User: What is the target, and where does the binder sit?

Expert: It is a winged helix-turn-helix transcriptional regulator from Bacteroidota, possibly just one domain. The site is mostly helical, with hydrophobic side chains beside a polar stretch. Every binding effect here is a prediction from computed structures, not a measurement.

User: The target sequence is: MKKDSNTCIRVKRDGKQIDRCKAKIEEIRVPISSLARMMSLVSNEVRMKILFLLRQEGRLCVCDLSEILEMKIPAVSQHLRKLKDAELVYFEKEGATIYYHIPSDIKSKLEIIFGLLPEAELV

The starting design, a 68-residue minibinder, is: SREEYEEVKKEYDFLKALAGLVRRGRSGRAAKRFSPEERRMARLIYDDMLFELEAKRRELERLERELA

Modelled complex:
């Protein structure tokens, strides 16, 4: 055995296992990339609070978020833009008001995260 | 910049705390109510948190070198 250039030692290569794993990784490549983008954005407490509120209330406008979070509108809008650019929220105009929503597939992933947290940590 | 470093540091600390809570939740009673598919997704979410933590750690090291 040639062990002096590499420390990887394997008893037996399972070619079928490797091929299945490669195919599986490719199958989930897009969902994994979307999840990675989501994790980058939820590493910020304000953006996590925005997502929590939108999940709970269904939709909110920037004025509501500004008042609830006790933050100035430009600061909240900056976070909302980051979330929108990453496709974690979208907005719809109803009359003169712009409401933000969470796409249903994103909401499903957030339910997993929130379901694993102690209830006290969500407030 | 120093401001950039401080922001990444806050994000790192928050994500580290969040990942710890998720890890404990996955091994506790909350995860027992999950379907097999939900447990798989919870595992993927946790693994991705760890990946992002490492990415932020590397970014902090880069910013430290730039500030030195």
């Amino acid at each position: 055995m040639k062990k002096d250039s590499n420390t990887c030692i394997r008893v037996k290569r399972d070619g079928k296992q490797i091929d299945r794993c490669k195919a599986k990784i490719e199958e989930i490549r897009v969902p994994i990339s979307s999840l990675a983008r989501m994790m980058s954005l939820v590493s910020n407490e304000v953006r996590m609070k925005i997502l929590f509120l939108l999940r709970q209330e269904g939709r909110l406008c920037v004025c509501d978020l500004s008042e609830i979070l006790e933050m100035k509108i430009p600061a909240v809008s900056q976070h909302l833009r980051k979330l929108k650019d990453a496709e974690l929220v979208y907005f719809e105009k109803e009359g003169a008001t712009i409401y933000y929503h969470i796409p249903s597939d994103i909401k499903s992933k957030l339910e997993i995260i929130f379901g694993l947290l102690p209830e006290a940590e969500l407030v | 910049s120093r401001e950039e470093y401080e922001e990444v540091k806050k994000e790192y600390d928050f994500l580290k705390a969040l990942a710890g809570l998720v890890r404990r939740g996955r091994s506790g009673r909350a995860a027992k109510r999950f379907s097999p598919e939900e447990r798989r997704m919870a595992r993927l979410i946790y693994d991705d948190m760890l990946f992002e933590l490492e990415a932020k750690r590397r970014e902090l090291e880069r910013l430290e070198r730039e500030l030195a």

Each step makes one substitution in the parent, the best design so far. What does R to H at position 26 do?

Expert: It is strongly disfavored by the calculation. Binder R26, in helix 1, rests against target L116, and the variant has no reliable pose. The shorter histidine may not replace arginine's long aliphatic stem.

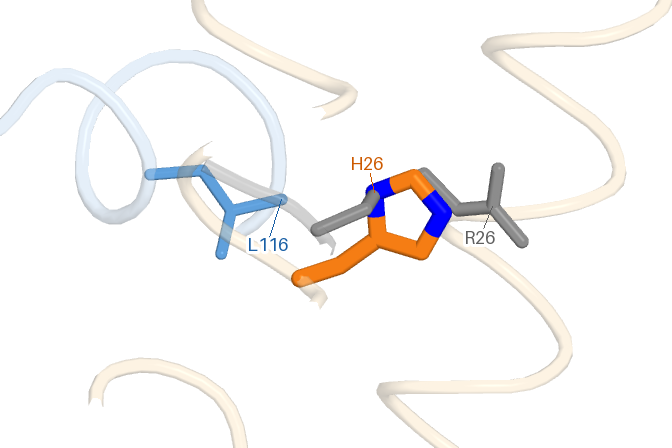
R to H at position 26 near target L116, with the old side chain gray, the new one orange and target residues blue. The close-ups each come from a single predicted structure, whose polar contacts are dashed; the discussion ignores those that don't recur across predictions.

User: And I to D at position 45, in helix 3?

Expert: That is predicted to be highly deleterious. Binder I45 nestles among target L35, M39, I112 and I113. Burying a charge there is probably costly, and no dependable complex emerges.

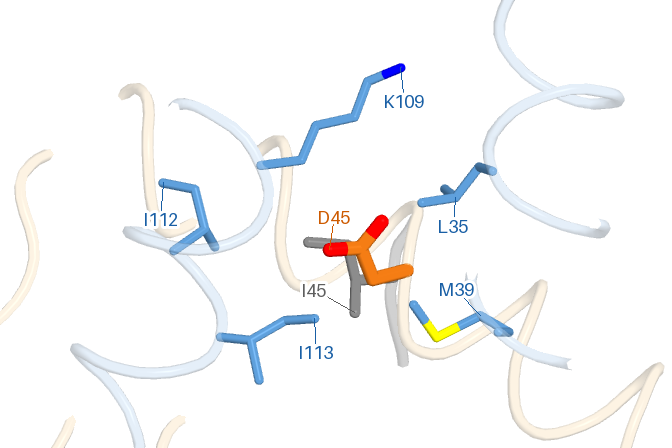
I to D at position 45, overlaid on the parent's pose, with target L35, M39, K109, I112 and I113.

User: What about E to V at position 11, in helix 1?

Expert: It is far inferior by the score. Binder E11 lies against target S43, while valine leaves the placement uncertain. A branched, nonpolar group may suit this polar stretch poorly.

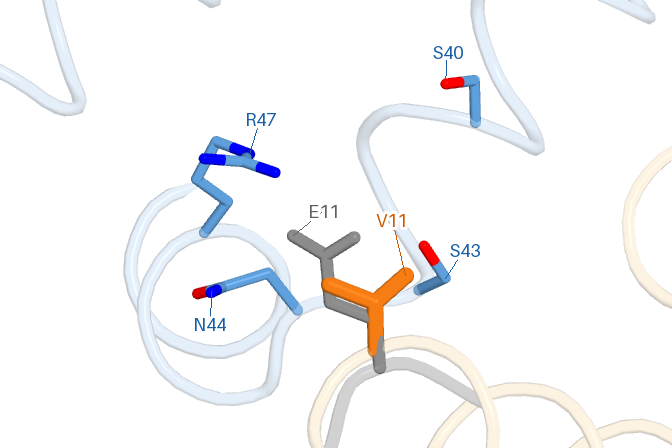
E to V at position 11, overlaid on the parent's pose, with target S40, S43, N44 and R47.

User: How does I to T at position 45 fare?

Expert: The calculation strongly disfavors it, and the docking becomes unreliable. Threonine keeps isoleucine's branching but is smaller and polar. Together with aspartate, it suggests that the target patch around L35 and I113 needs hydrophobic bulk.

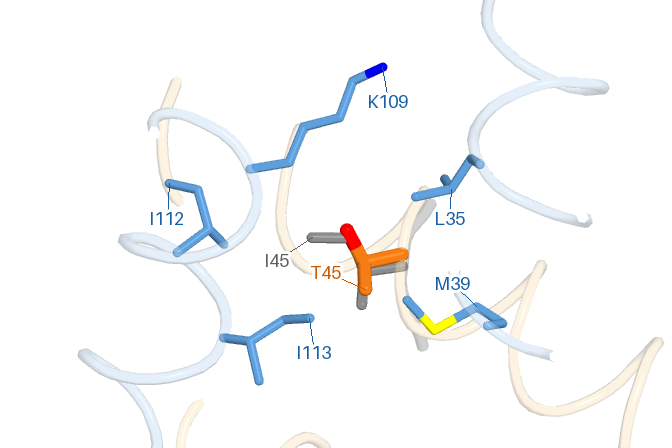
I to T at position 45, overlaid on the parent's pose, with target L35, M39, K109, I112 and I113.

User: And K to E at position 56, in helix 3?

Expert: It is inferior by the score. Binder K56 hydrogen-bonds to target S43. Glutamate reverses the charge and cannot donate that bond, which may explain its doubtful pose.

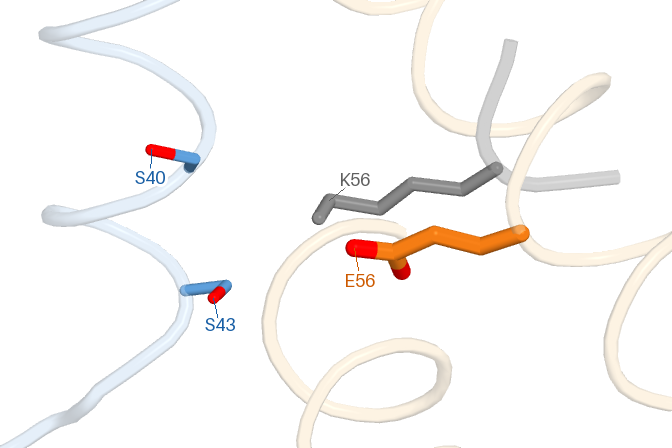
K to E at position 56, with target S40 and S43.

User: What follows from L to Q at position 15?

Expert: The predicted effect is severely deleterious. Binder L15, in helix 1, presses on target S43, and glutamine yields no trustworthy arrangement. Even beside a serine, nonpolar packing seems to matter.

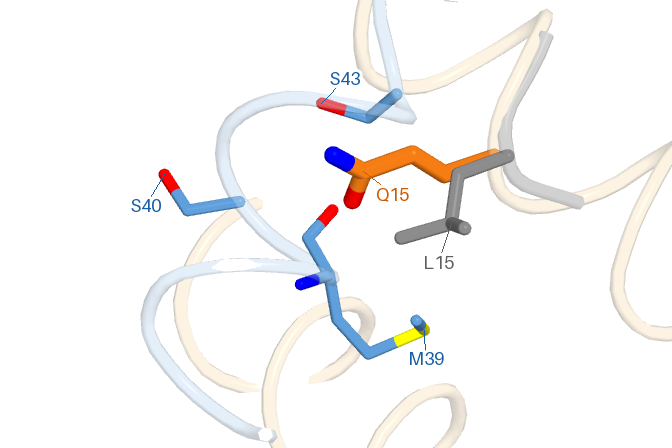
L to Q at position 15, overlaid on the parent's pose, with target M39, S40 and S43.

User: What about A to K at position 42, in helix 3?

Expert: It is heavily disfavored by the calculation. Binder A42 only grazes target I112 and L116. Lysine, whose pose is uncertain, may be too large or too polar for that spot.

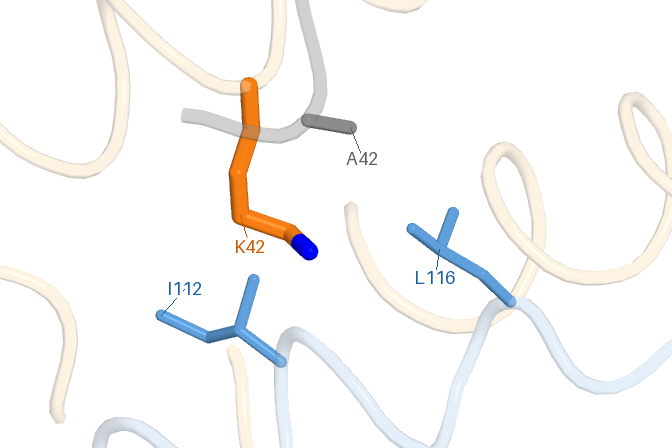
A to K at position 42, with target I112 and L116.

User: And A to L at position 42?

Expert: Leucine is far inferior by the score, again without a reliable pose. It matches the hydrophobic character of target I112 and L116, so crowding is the likelier explanation for both substitutions.

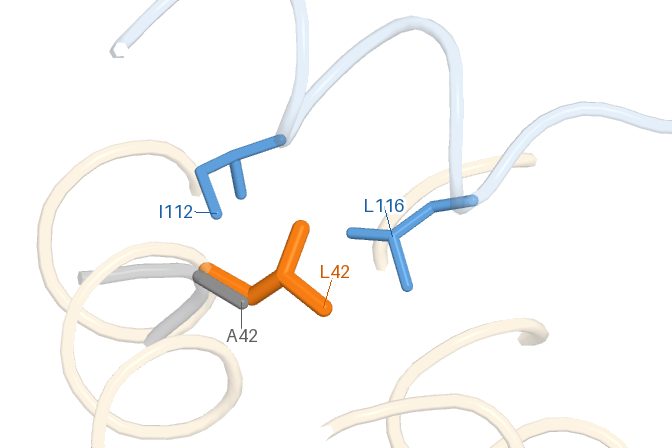
A to L at position 42, overlaid on the parent's pose, with target I112 and L116.

User: How does E to M at position 7 do?

Expert: It is predicted to be very deleterious. Binder E7, in helix 1, just brushes target N44, yet methionine leaves the complex in doubt. So faint a contact does not explain the loss.

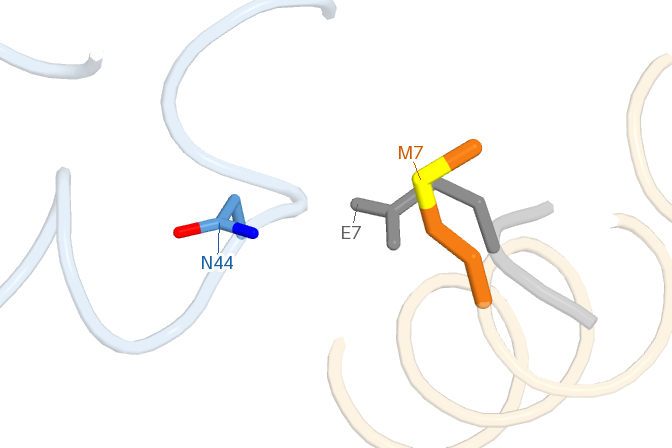
E to M at position 7, with target N44.

User: What about E to D at position 11?

Expert: It is superior by the score and becomes the parent. Where E11 leaned on target S43, D11 sits against target N44 and hydrogen-bonds to it. The shorter side chain apparently positions the same charge better along this polar stretch.

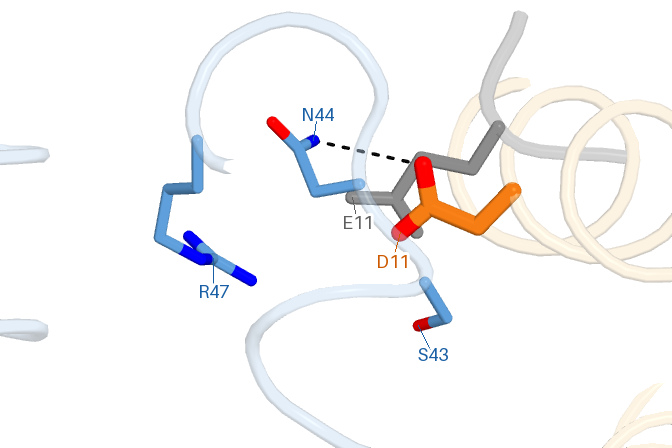
E to D at position 11, with target S43, N44 and R47.

User: And F to M at position 14, in helix 1?

Expert: The calculation disfavors it by a wide margin. Binder F14 spans target S43, N44, E45 and M48, whereas methionine gives no convincing pose. A flexible chain probably cannot replace the broad, rigid ring.

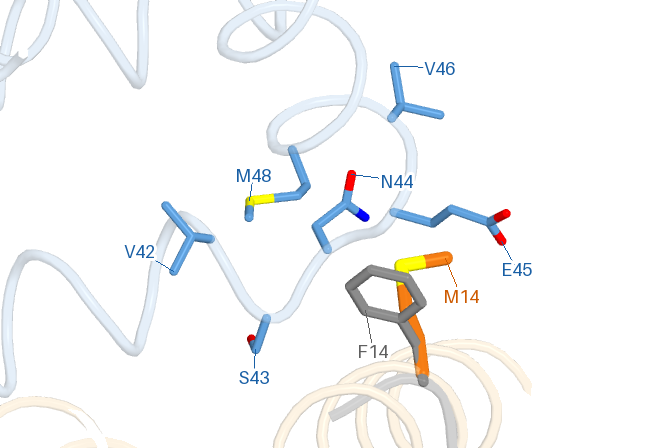
F to M at position 14, overlaid on the parent's pose, with target V42, S43, N44, E45, V46 and M48.

User: What does L to K at position 21 do?

Expert: It is predicted to be neutral, so the parent stays. Binder L21, in helix 1, touches target L117, P118 and E121. Lysine loses P118 but keeps the others and forms a salt bridge with E121, plausibly an even trade.

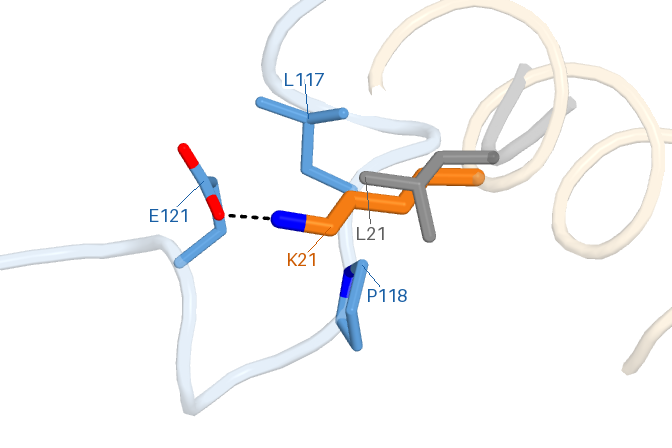
L to K at position 21, with target L117, P118 and E121.

User: How about K to S at position 56?

Expert: It is much inferior by the score, with an unsettled pose. Serine can donate a hydrogen bond but is probably too short to reach target S43. With the glutamate result, this points to a long, positive donor.

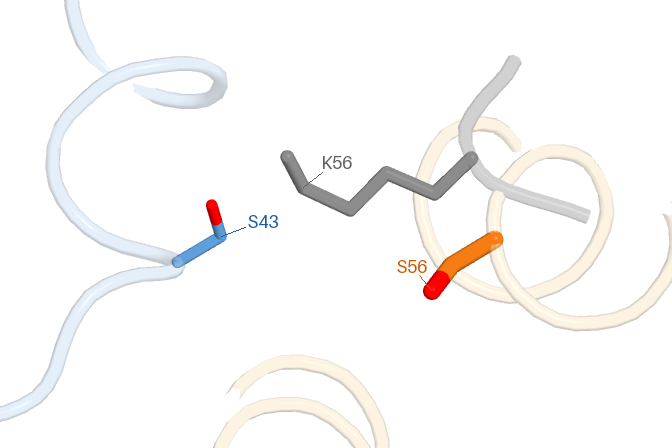
K to S at position 56, with target S43.

User: And E to Q at position 52, in helix 3?

Expert: This is predicted to be deleterious. Binder E52 rests on target S40, but glutamine only skims M39 and S40, and binder D48 loses contact with target L35. Removing the charge seems to loosen this part of the helix against the target.

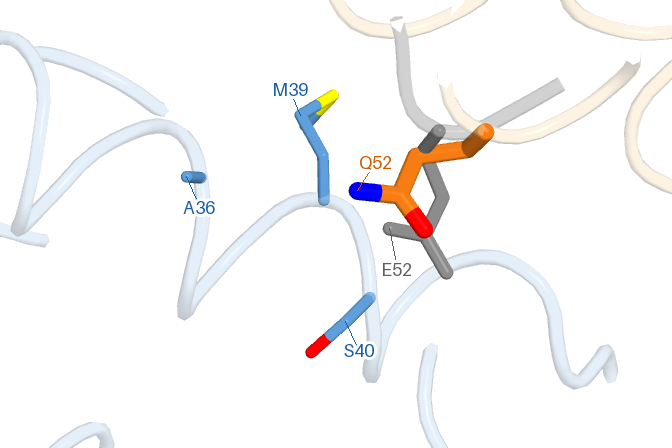
E to Q at position 52, with target A36, M39 and S40.

User: What about D to N at position 11?

Expert: It is sharply disfavored by the calculation. Asparagine resembles aspartate and could also hydrogen-bond to target N44, yet its placement is unreliable. Since uncharged valine fares badly too, the negative charge appears important.

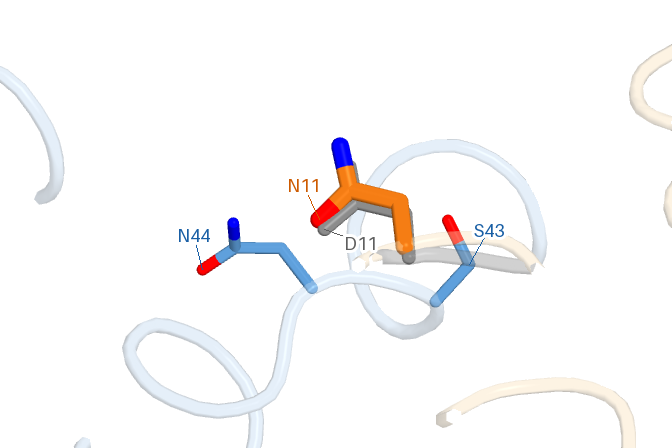
D to N at position 11, overlaid on the parent's pose, with target S43 and N44.

User: And D to A at position 48, in helix 3?

Expert: It is far superior by the score and is carried forward alongside D11. Binder D48 lies against target L35 and M39, while alanine touches only L35. Binder I45 gains contact with target K109, and binder E52 with target M39, although D11 loses its hydrogen bond to N44. Taking a charge off a hydrophobic surface likely outweighs that loss, and alanine also suits a helix.

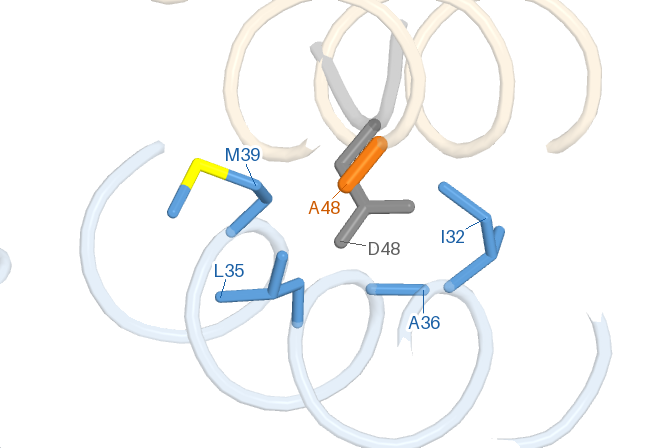
D to A at position 48, with target I32, L35, A36 and M39.

User: What does L to K at position 21 do in this parent?

Expert: The score is about level, so leucine stays. Of leucine's target partners, L117, P118 and E121, lysine keeps only L117, with no salt bridge. That bridge therefore seems unnecessary for the position to tolerate lysine.

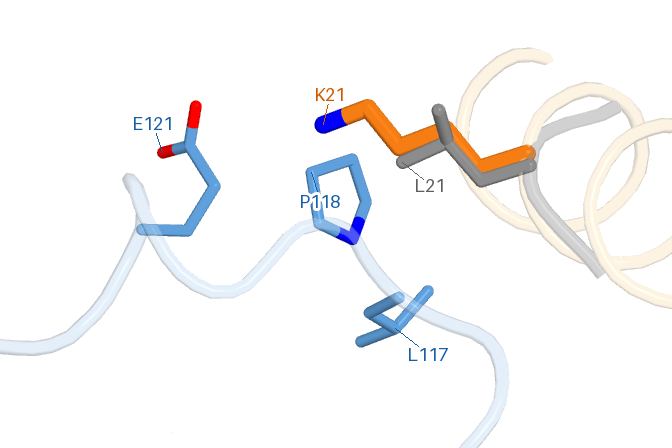
L to K at position 21, with target L117, P118 and E121.

User: And R to K at position 43, in helix 3?

Expert: The prediction is neutral, and the parent is unchanged. Neither side chain makes lasting contact with the target, and the positive charge is preserved, so little effect is expected.

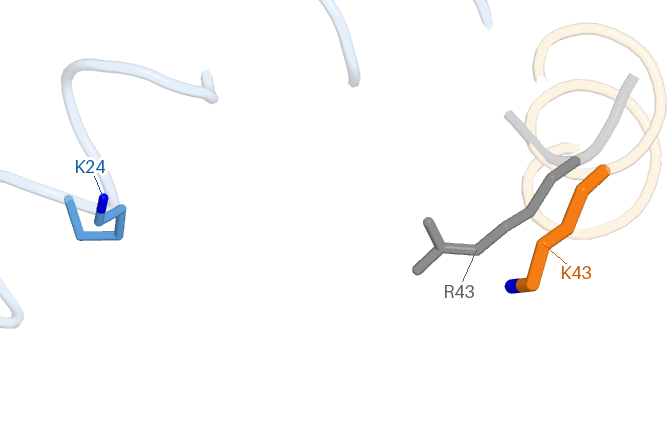
R to K at position 43, with target K24.

User: Which design is best overall?

Expert: The one combining E to D at position 11 with D to A at position 48. It is far superior to the start by the score, and its interface is modeled with confidence.

Its sequence is: SREEYEEVKKDYDFLKALAGLVRRGRSGRAAKRFSPEERRMARLIYDAMLFELEAKRRELERLERELA

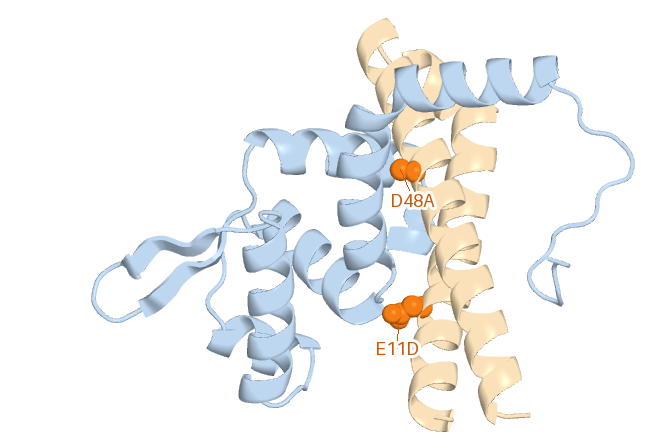
The whole final complex, with the target pale blue, the binder pale orange and side chains differing from the start as orange spheres.

User: What does this target want from a binder?

Expert: The predictions favor hydrophobic bulk at binder position 45, against target L35, M39, I112 and I113, with alanine nearby at 42 and 48. Along the target's polar stretch from S40 to E45, they favor an aromatic ring at binder position 14, leucine at 15, a short acid at 11, glutamate at 52 and lysine at 56. Binder R26, against target L116, and E7 are also worth keeping. Binder L18, F34, M41, M49 and F51 add packing in the model but are untested, while positions 21 and 43 accept lysine.

The calculations argue against polar residues at binder positions 15 and 45, aspartate at 48, bulk at 42, and removing the charges at 11, 52 or 56.